# Designing a nanobody against a HAF repeat-containing protein

The target is a HAF repeat-containing protein from Massilia.

Target sequence: MINNRGMVCGQSDLGGFCWYRGKLTQLKPLAGDTFAYSFGLNDKNQVVGVSYSLDRPRRAVMFVQGRARSLSVASHHHSEANDINDLGQIVGGFSDTIGQSMAYVSWHGTVRDLGTLGGPRRNDAGFGINDRGQIVGDVSKPNTPPEVGAATAFL

Starting nanobody, numbered sequentially: QVQLQESGGGLVQPGGSLRLSCAASGDTDNLEFVGWYRQAPGHQRELVAVKSFFGSAYYTESVKGRFTISRDNARKMVYLQMNSLKPEDTAVYYCNADNWNPYTRSIGDYYYWGQGTQVTVSS

This is the structural model for those sequences.
Amino acid sequence: MINNRGMVCGQSDLGGFCWYRGKLTQLKPLAGDTFAYSFGLNDKNQVVGVSYSLDRPRRAVMFVQGRARSLSVASHHHSEANDINDLGQIVGGFSDTIGQSMAYVSWHGTVRDLGTLGGPRRNDAGFGINDRGQIVGDVSKPNTPPEVGAATAFL
Amino acid sequence: QVQLQESGGGLVQPGGSLRLSCAASGDTDNLEFVGWYRQAPGHQRELVAVKSFFGSAYYTESVKGRFTISRDNARKMVYLQMNSLKPEDTAVYYCNADNWNPYTRSIGDYYYWGQGTQVTVSS
């Protein structure tokens, strides 16, 4: 990922990182988690992603000076932040323990569940958002292995 | 479904070594994170080590420099080499795996657990 300010964020075998103005920053997870990953970057150098631990729920985060801060996205189990626009709107997914998930938008600390975007009983996640608030995502069946599936855009 | 089977536990003297093995079977092609947990009597289960598919490893502070997690993806095996063992390492050790992947961003997940293998370090 690269923004218009020249910030680059990605993943390495050490976890998520950002590079800006010659400085490499290794992203740090929330206290008690093991890894952090960057999934979204905007032109205000705001970075979102996930804090991960093997036996605990993943938590959607924003990184401030390379350190994770919880977005407090309400979920029954897992949450992830997948993209952020220049308005600070964040899209992602949250799931339950049986592998069902739903897409959300978070803005100014308020989370809106996007519900059923392509029909009833779908597993949805938001993966992209533009500055008009238009959202694209993916749809998969419950408990489907993370194989290559058909990606479905939605607005 | 994934099944995990631990082996290699036993009784060892302080300062000794053990190598734990975990054989994975079933739908193992997408296991991105594997790890070891331990539970001593009267304690909650605690993380020992976790290893990502791409080779990153994390260790809890009390085992750093003494324990090494490794993975043989071709053989579907996970290992924990435990050196310089101490009485406080006495516990049941569990192999664990997660089907979540930060690169595919899978939405749902399941945690897979083995049956456990006892490690006893005599005082």

Every structure and binding outcome here is a computational prediction, and none comes from an assay.

## 1. How does G35R compare with the starting design?

Prediction: G35R underperforms badly in silico, so the starting design remains the template. This CDR1 glycine only grazes the target's L54, and with arginine there is no reliable binding pose. A long, charged side chain probably lacks room here.

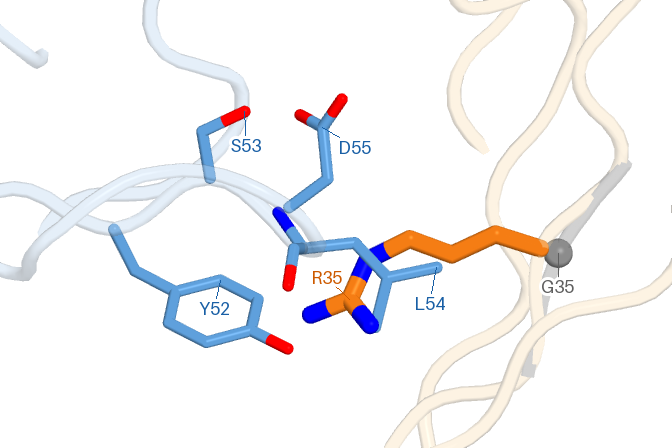
G35R laid onto the template's pose near target Y52, S53, L54 and D55, with the old side chain gray, the new one orange and target residues blue. Only one of the repeated predictions is pictured each time, with dashes for its possible hydrogen bonds; the text goes by what most predictions agree on, which may be fewer bonds.

## 2. What does V34I do in CDR1?

Prediction: V34I finishes level with the template and is not kept. Both side chains just brush the target's L54. Nearby, binder Y37 trades a hydrogen bond to target D55 for one to the L54 backbone, and binder D98 loses its packing on L54.

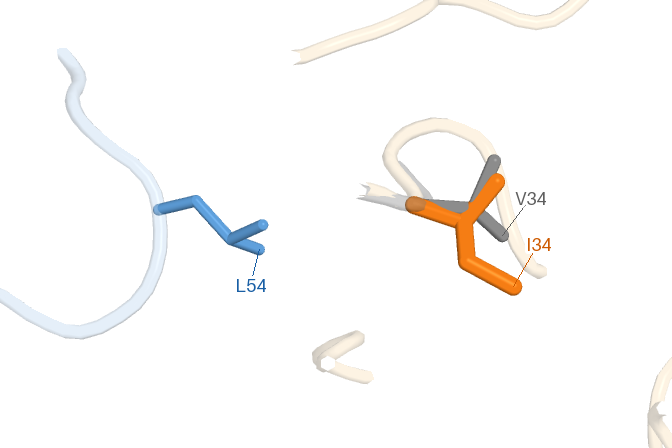
V34I beside target L54.

## 3. What happens with Y58E/D98E?

Prediction: The pair comes out far behind and is dropped. In the template, CDR2's Y58 rests against target T34, while CDR3's D98 hydrogen-bonds to target Y52 and touches L54. The glutamates leave no dependable pose. Losing the ring or lengthening the acid could each be responsible.

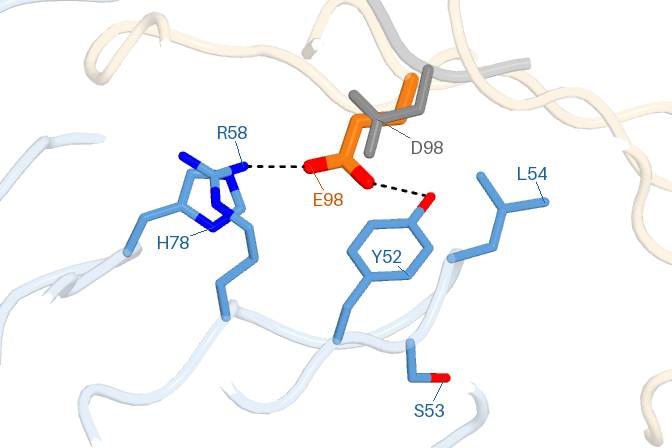
D98E near target Y52, S53, L54, R58 and H78.

## 4. How does W100I/R105N fare in CDR3?

Prediction: This design underperforms the template in silico. Binder W100 lies against target Y37, F39, V50, Y52 and R58 and hydrogen-bonds to E80. Binder R105 leans on target F39 and F127 and bonds to the N82 backbone. Neither smaller replacement keeps a steady contact, and the nanobody docks differently, suggesting that one or both originals anchor the pose.

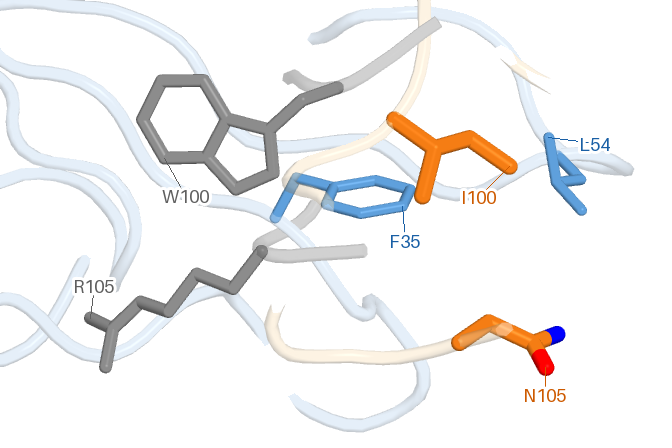
W100I/R105N with target F35 and L54, the old binder laid onto the new pose.

## 5. What about S56R in CDR2?

Prediction: S56R comes out behind, and the template stands. The serine sits at the edge of target D13, L14 and F35. Arginine might seem a natural partner for D13, but no trustworthy pose emerges, perhaps because it is too bulky.

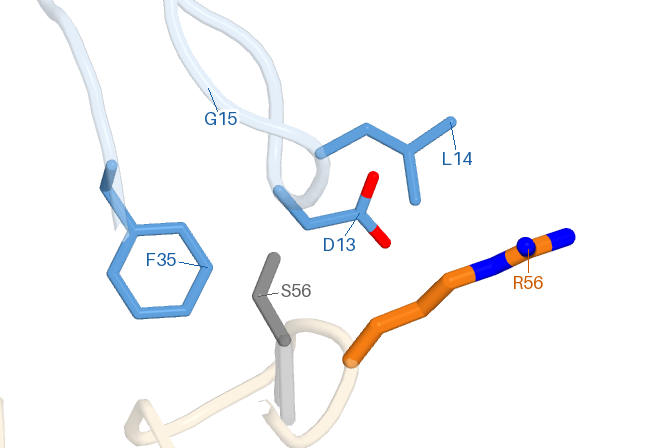
S56R near target D13, L14, G15 and F35.

## 6. Where does D98F/P102V/Y103L/D109Q land?

Prediction: It lands far behind the template, which stays. These CDR3 changes replace D98 and D109, which hydrogen-bond to target Y52 and H78, along with P102 and Y103, which pack against target Y37 and Q11. The pose becomes uncertain, and no single change can be blamed.

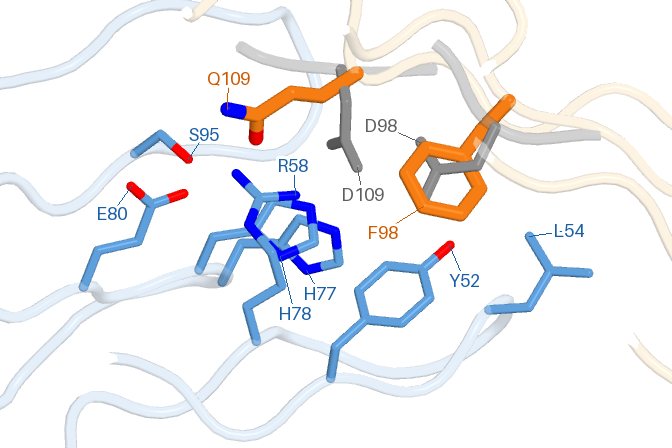
D109Q and D98F laid onto the template's pose near target Y52, L54, R58 and H78.

## 7. What is the effect of S56L/Y58I/R105L/I107L?

Prediction: The design underperforms heavily in silico and is set aside. In CDR2, it replaces the serine near target D13 and the ring against T34. In CDR3, it removes the arginine bonded to target N82's backbone and reshapes the side chain against S101 and A125. No credible pose remains, so hydrophobicity alone appears insufficient.

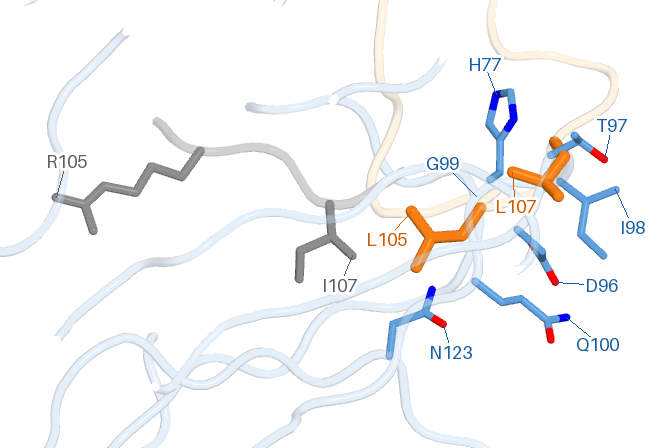
R105L and I107L laid onto the template's pose near target H77, G99, Q100 and N123.

## 8. How does S56N/G108D compare?

Prediction: S56N/G108D falls behind and is not kept. In CDR2, N56 goes beyond serine's glancing contact, forming a backbone hydrogen bond with target D13 and packing against L14. Binder R105 also gains a bond to target F39's backbone, while CDR3 position 108 has no steady contact before or after. These contacts do not explain the decline.

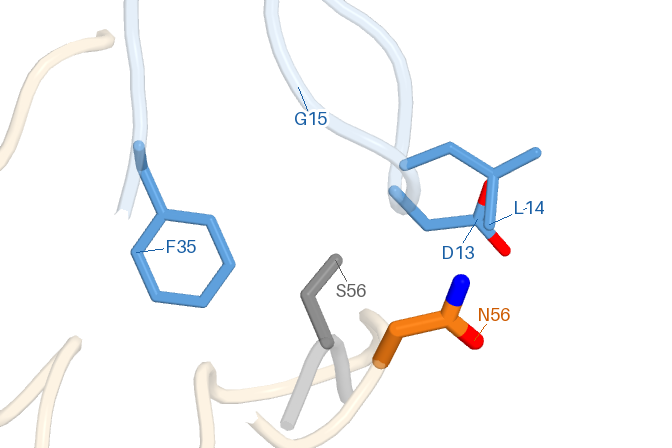
S56N near target D13, L14, G15 and F35.

## 9. What does E32Y/Y111R do?

Prediction: It outperforms the template by a wide margin in silico and takes its place. In CDR1, E32 has no steady partner, whereas Y32 hydrogen-bonds to target D13. Binder S52, F54 and S56 now engage D13 too, so removing a negative charge may help that acid settle in.

In CDR3, R111 keeps tyrosine's contacts with target L54 and the R56 backbone, gives up D55 and H78, and adds a bond to the S53 backbone, despite lying near the positive R58. Neither change is tested alone, so the credit belongs to the pair.

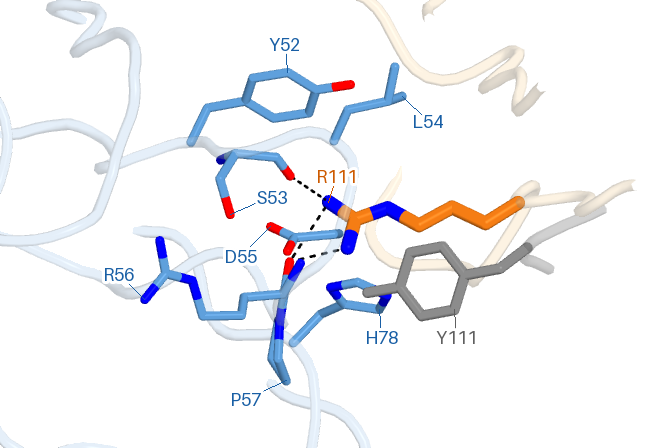
Y111R near target S53, L54, D55, R56 and H78.

## 10. What comes of S52T/Y103G/I107V/D109S?

Prediction: The design roughly ties the template, which stays. In CDR2, T52 preserves serine's hydrogen bond to target D13. In CDR3, G103 loses the contact with target Q11, V107 covers less surface than isoleucine while still touching G93 and S101, and S109 bonds to R58 instead of H78. Gains and losses may cancel.

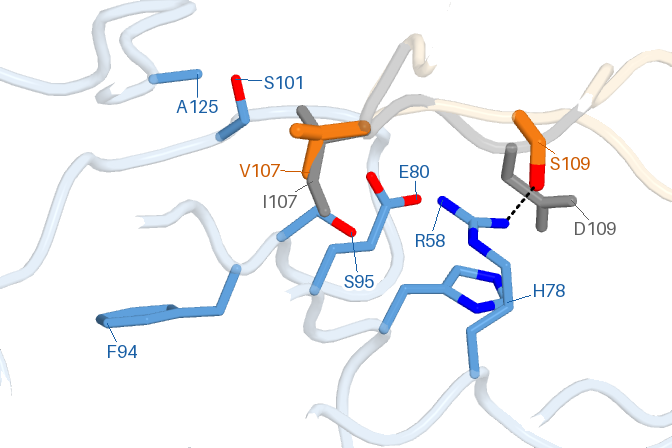
I107V and D109S near target R58, H78, E80, F94 and S101.

## 11. How does F54E fare in CDR2?

Prediction: F54E comes out ahead and becomes the template. Both side chains touch target D13, and glutamate brings an ordinarily unfavorable like charge. Meanwhile, binder N96 and Y103 gain hydrogen bonds to the backbones of target L54 and D13, and binder Y32 switches from bonding with D13 to packing against it. The benefit may lie in this rearrangement, since the glutamate's own contacts do not explain it.

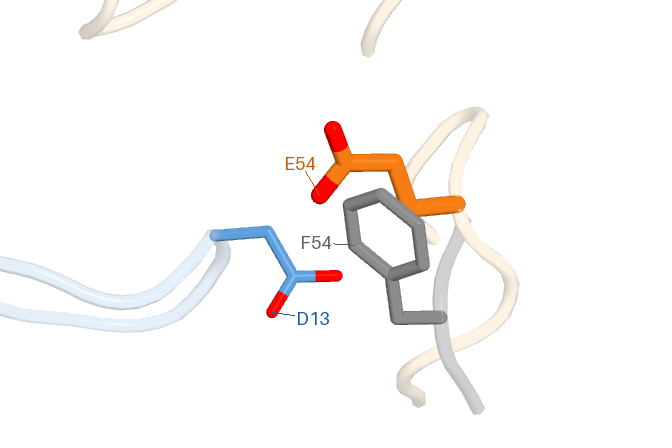
F54E beside target D13.

## 12. What does Y103F do in CDR3?

Prediction: Y103F makes little difference and is not adopted. Tyrosine's hydrogen bond to the target's D13 backbone disappears, but phenylalanine still lies against D13 and also touches S12. The hydroxyl appears dispensable.

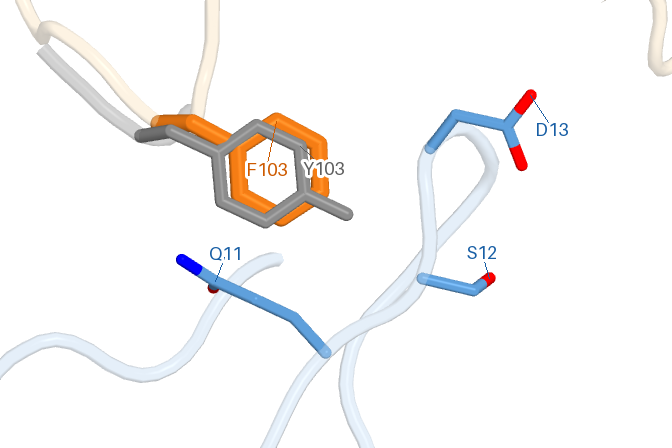
Y103F near target Q11, S12 and D13.

## 13. Where does N96F/P102I/Y103Q/R111H land?

Prediction: This CDR3 set underperforms sharply in silico and is discarded. F96 touches target L54 but lacks asparagine's bond to its backbone. H111 bonds to that backbone instead of those of target S53 and R56. I102 keeps proline's contact with target Y37 and adds Q11, while Q103 lets go of D13. The lost hydrogen bonds may matter collectively.

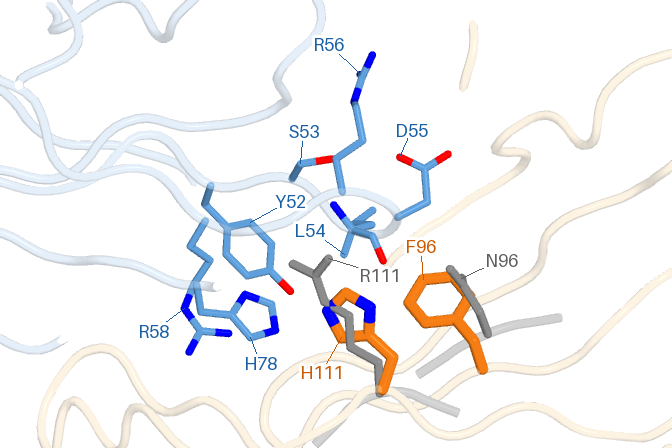
R111H and N96F near target S53, L54, R56 and H78.

## 14. What happens with E54Y/Y103H?

Prediction: The pair comes out behind, leaving the template unchanged. In CDR2, Y54 still touches target D13 without the like charge, while CDR3's H103 leaves D13 for Q11. Binder Y32 also loses its packing on D13. The result fits the earlier preference for glutamate over a ring at 54, though histidine could contribute.

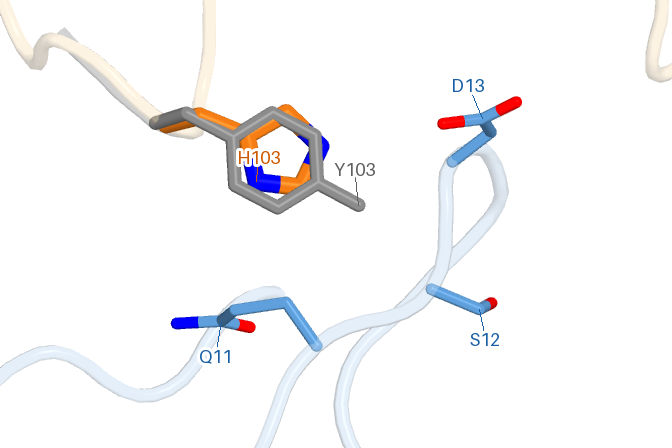
Y103H near target Q11, S12 and D13.

## 15. How does N99T/I107V/G108L/D109S compare?

Prediction: This CDR3 design outperforms the template in silico and replaces it. L108 gives up glycine's backbone bond to target R58 but packs against G99, Q100, S101 and N123. V107 retains its own backbone bond to R58 and a smaller footprint around target G93, F94 and S101. S109 exchanges target H77 and H78 for a bond to R58, and position 99 still has no steady contact.

I107V and D109S also appear in the tied design 10, which makes leucine's new packing a plausible contributor, though nothing isolates it.

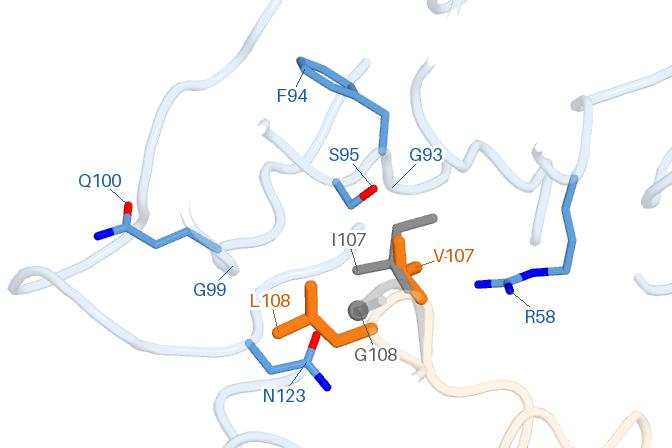
I107V and G108L near target R58, G93, F94, G99, Q100 and N123.

## 16. What about Y110N in CDR3?

Prediction: Y110N performs much like the template and is not carried forward. Neither residue holds a steady contact with the target, which probably explains the indifference.

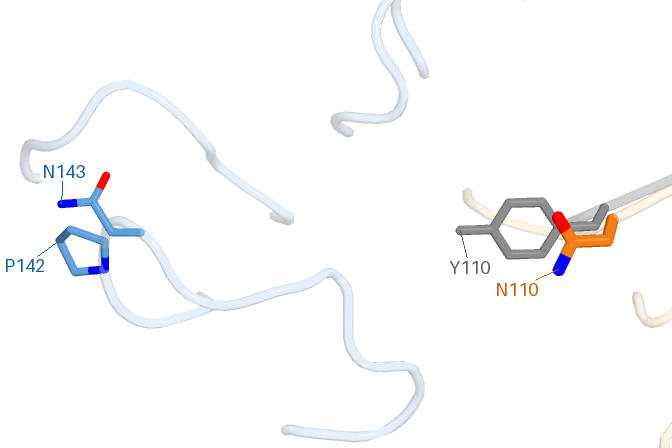
Y110N with target P142 and N143.

## 17. What is the effect of S106K?

Prediction: The outcome is essentially unchanged, and the template stays. This CDR3 serine skims target R58, E80 and P146, while lysine hydrogen-bonds to the P146 backbone. That bond may only offset the cost of restraining a flexible side chain.

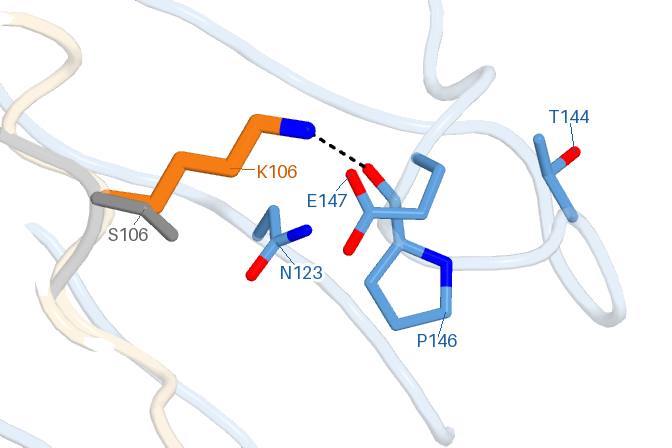
S106K near target N123, T144, P146 and E147.

## 18. How does Y58D/T99Q/W100Y/L108I fare?

Prediction: It comes out far behind and is not kept. Binder Y58 packs against target T34 and F35, W100 spans the patch around F39 and E80, and L108 lies against S101 and N123, while T99 has no steady partner. The replacements yield no reliable pose. Disturbing several packing sites together is a plausible cause.

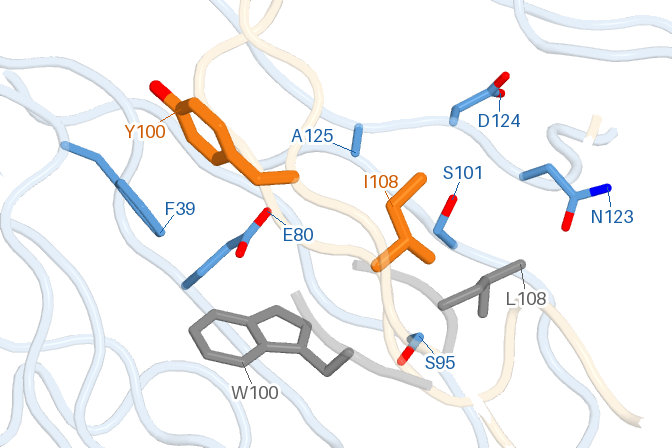
L108I and W100Y near target F39, E80, S101 and N123.

## The resulting nanobody

Design 15 is the best overall, carrying E32Y/F54E/N99T/I107V/G108L/D109S/Y111R. It comes out far ahead of the start in the prediction, with a confidently modelled interface.

Final sequence: QVQLQESGGGLVQPGGSLRLSCAASGDTDNLYFVGWYRQAPGHQRELVAVKSFEGSAYYTESVKGRFTISRDNARKMVYLQMNSLKPEDTAVYYCNADTWNPYTRSVLSYRYWGQGTQVTVSS

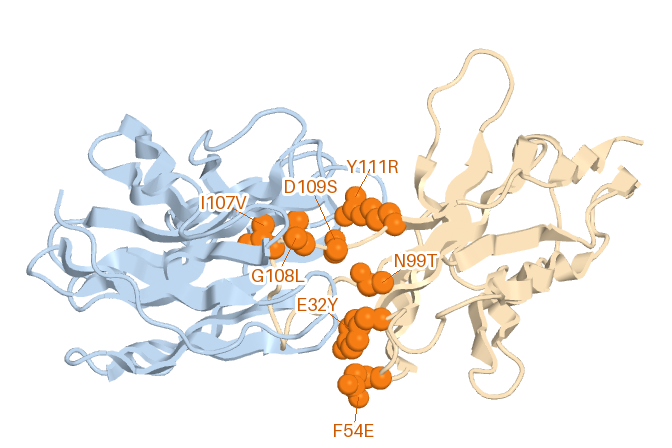
The final complex, with the target pale blue, the binder pale orange and side chains that differ from the start as orange spheres.

## What this target wants from a binder

The predictions favor a large aromatic at binder position 100, where tryptophan covers target Y37, F39, V50 and Y52 and bonds to E80. Binder P102 and R105 flank it, while hydrophobic V107 and L108 cover the surface around target S101.

The target's S53–R56 loop appears to suit packing combined with hydrogen bonds, supplied by binder Y37, N96 and R111. Binder D98 bonds to neighboring target Y52, and framework R45 forms a salt bridge with D55.

Around target D13, the predictions favor small hydroxyl side chains at binder 52 and 56, tyrosine at 32 and, less intuitively, glutamate at 54. Binder Y58 adds a ring against target T34 and F35. Binder positions 34, 103, 106 and 110 tolerate the single changes tried.

The clearest things to avoid are arginines at binder 35 and 56. Every design replacing binder Y58, D98, W100 or R105 also falls behind in the prediction, though always with other changes present, so keeping them is the cautious choice.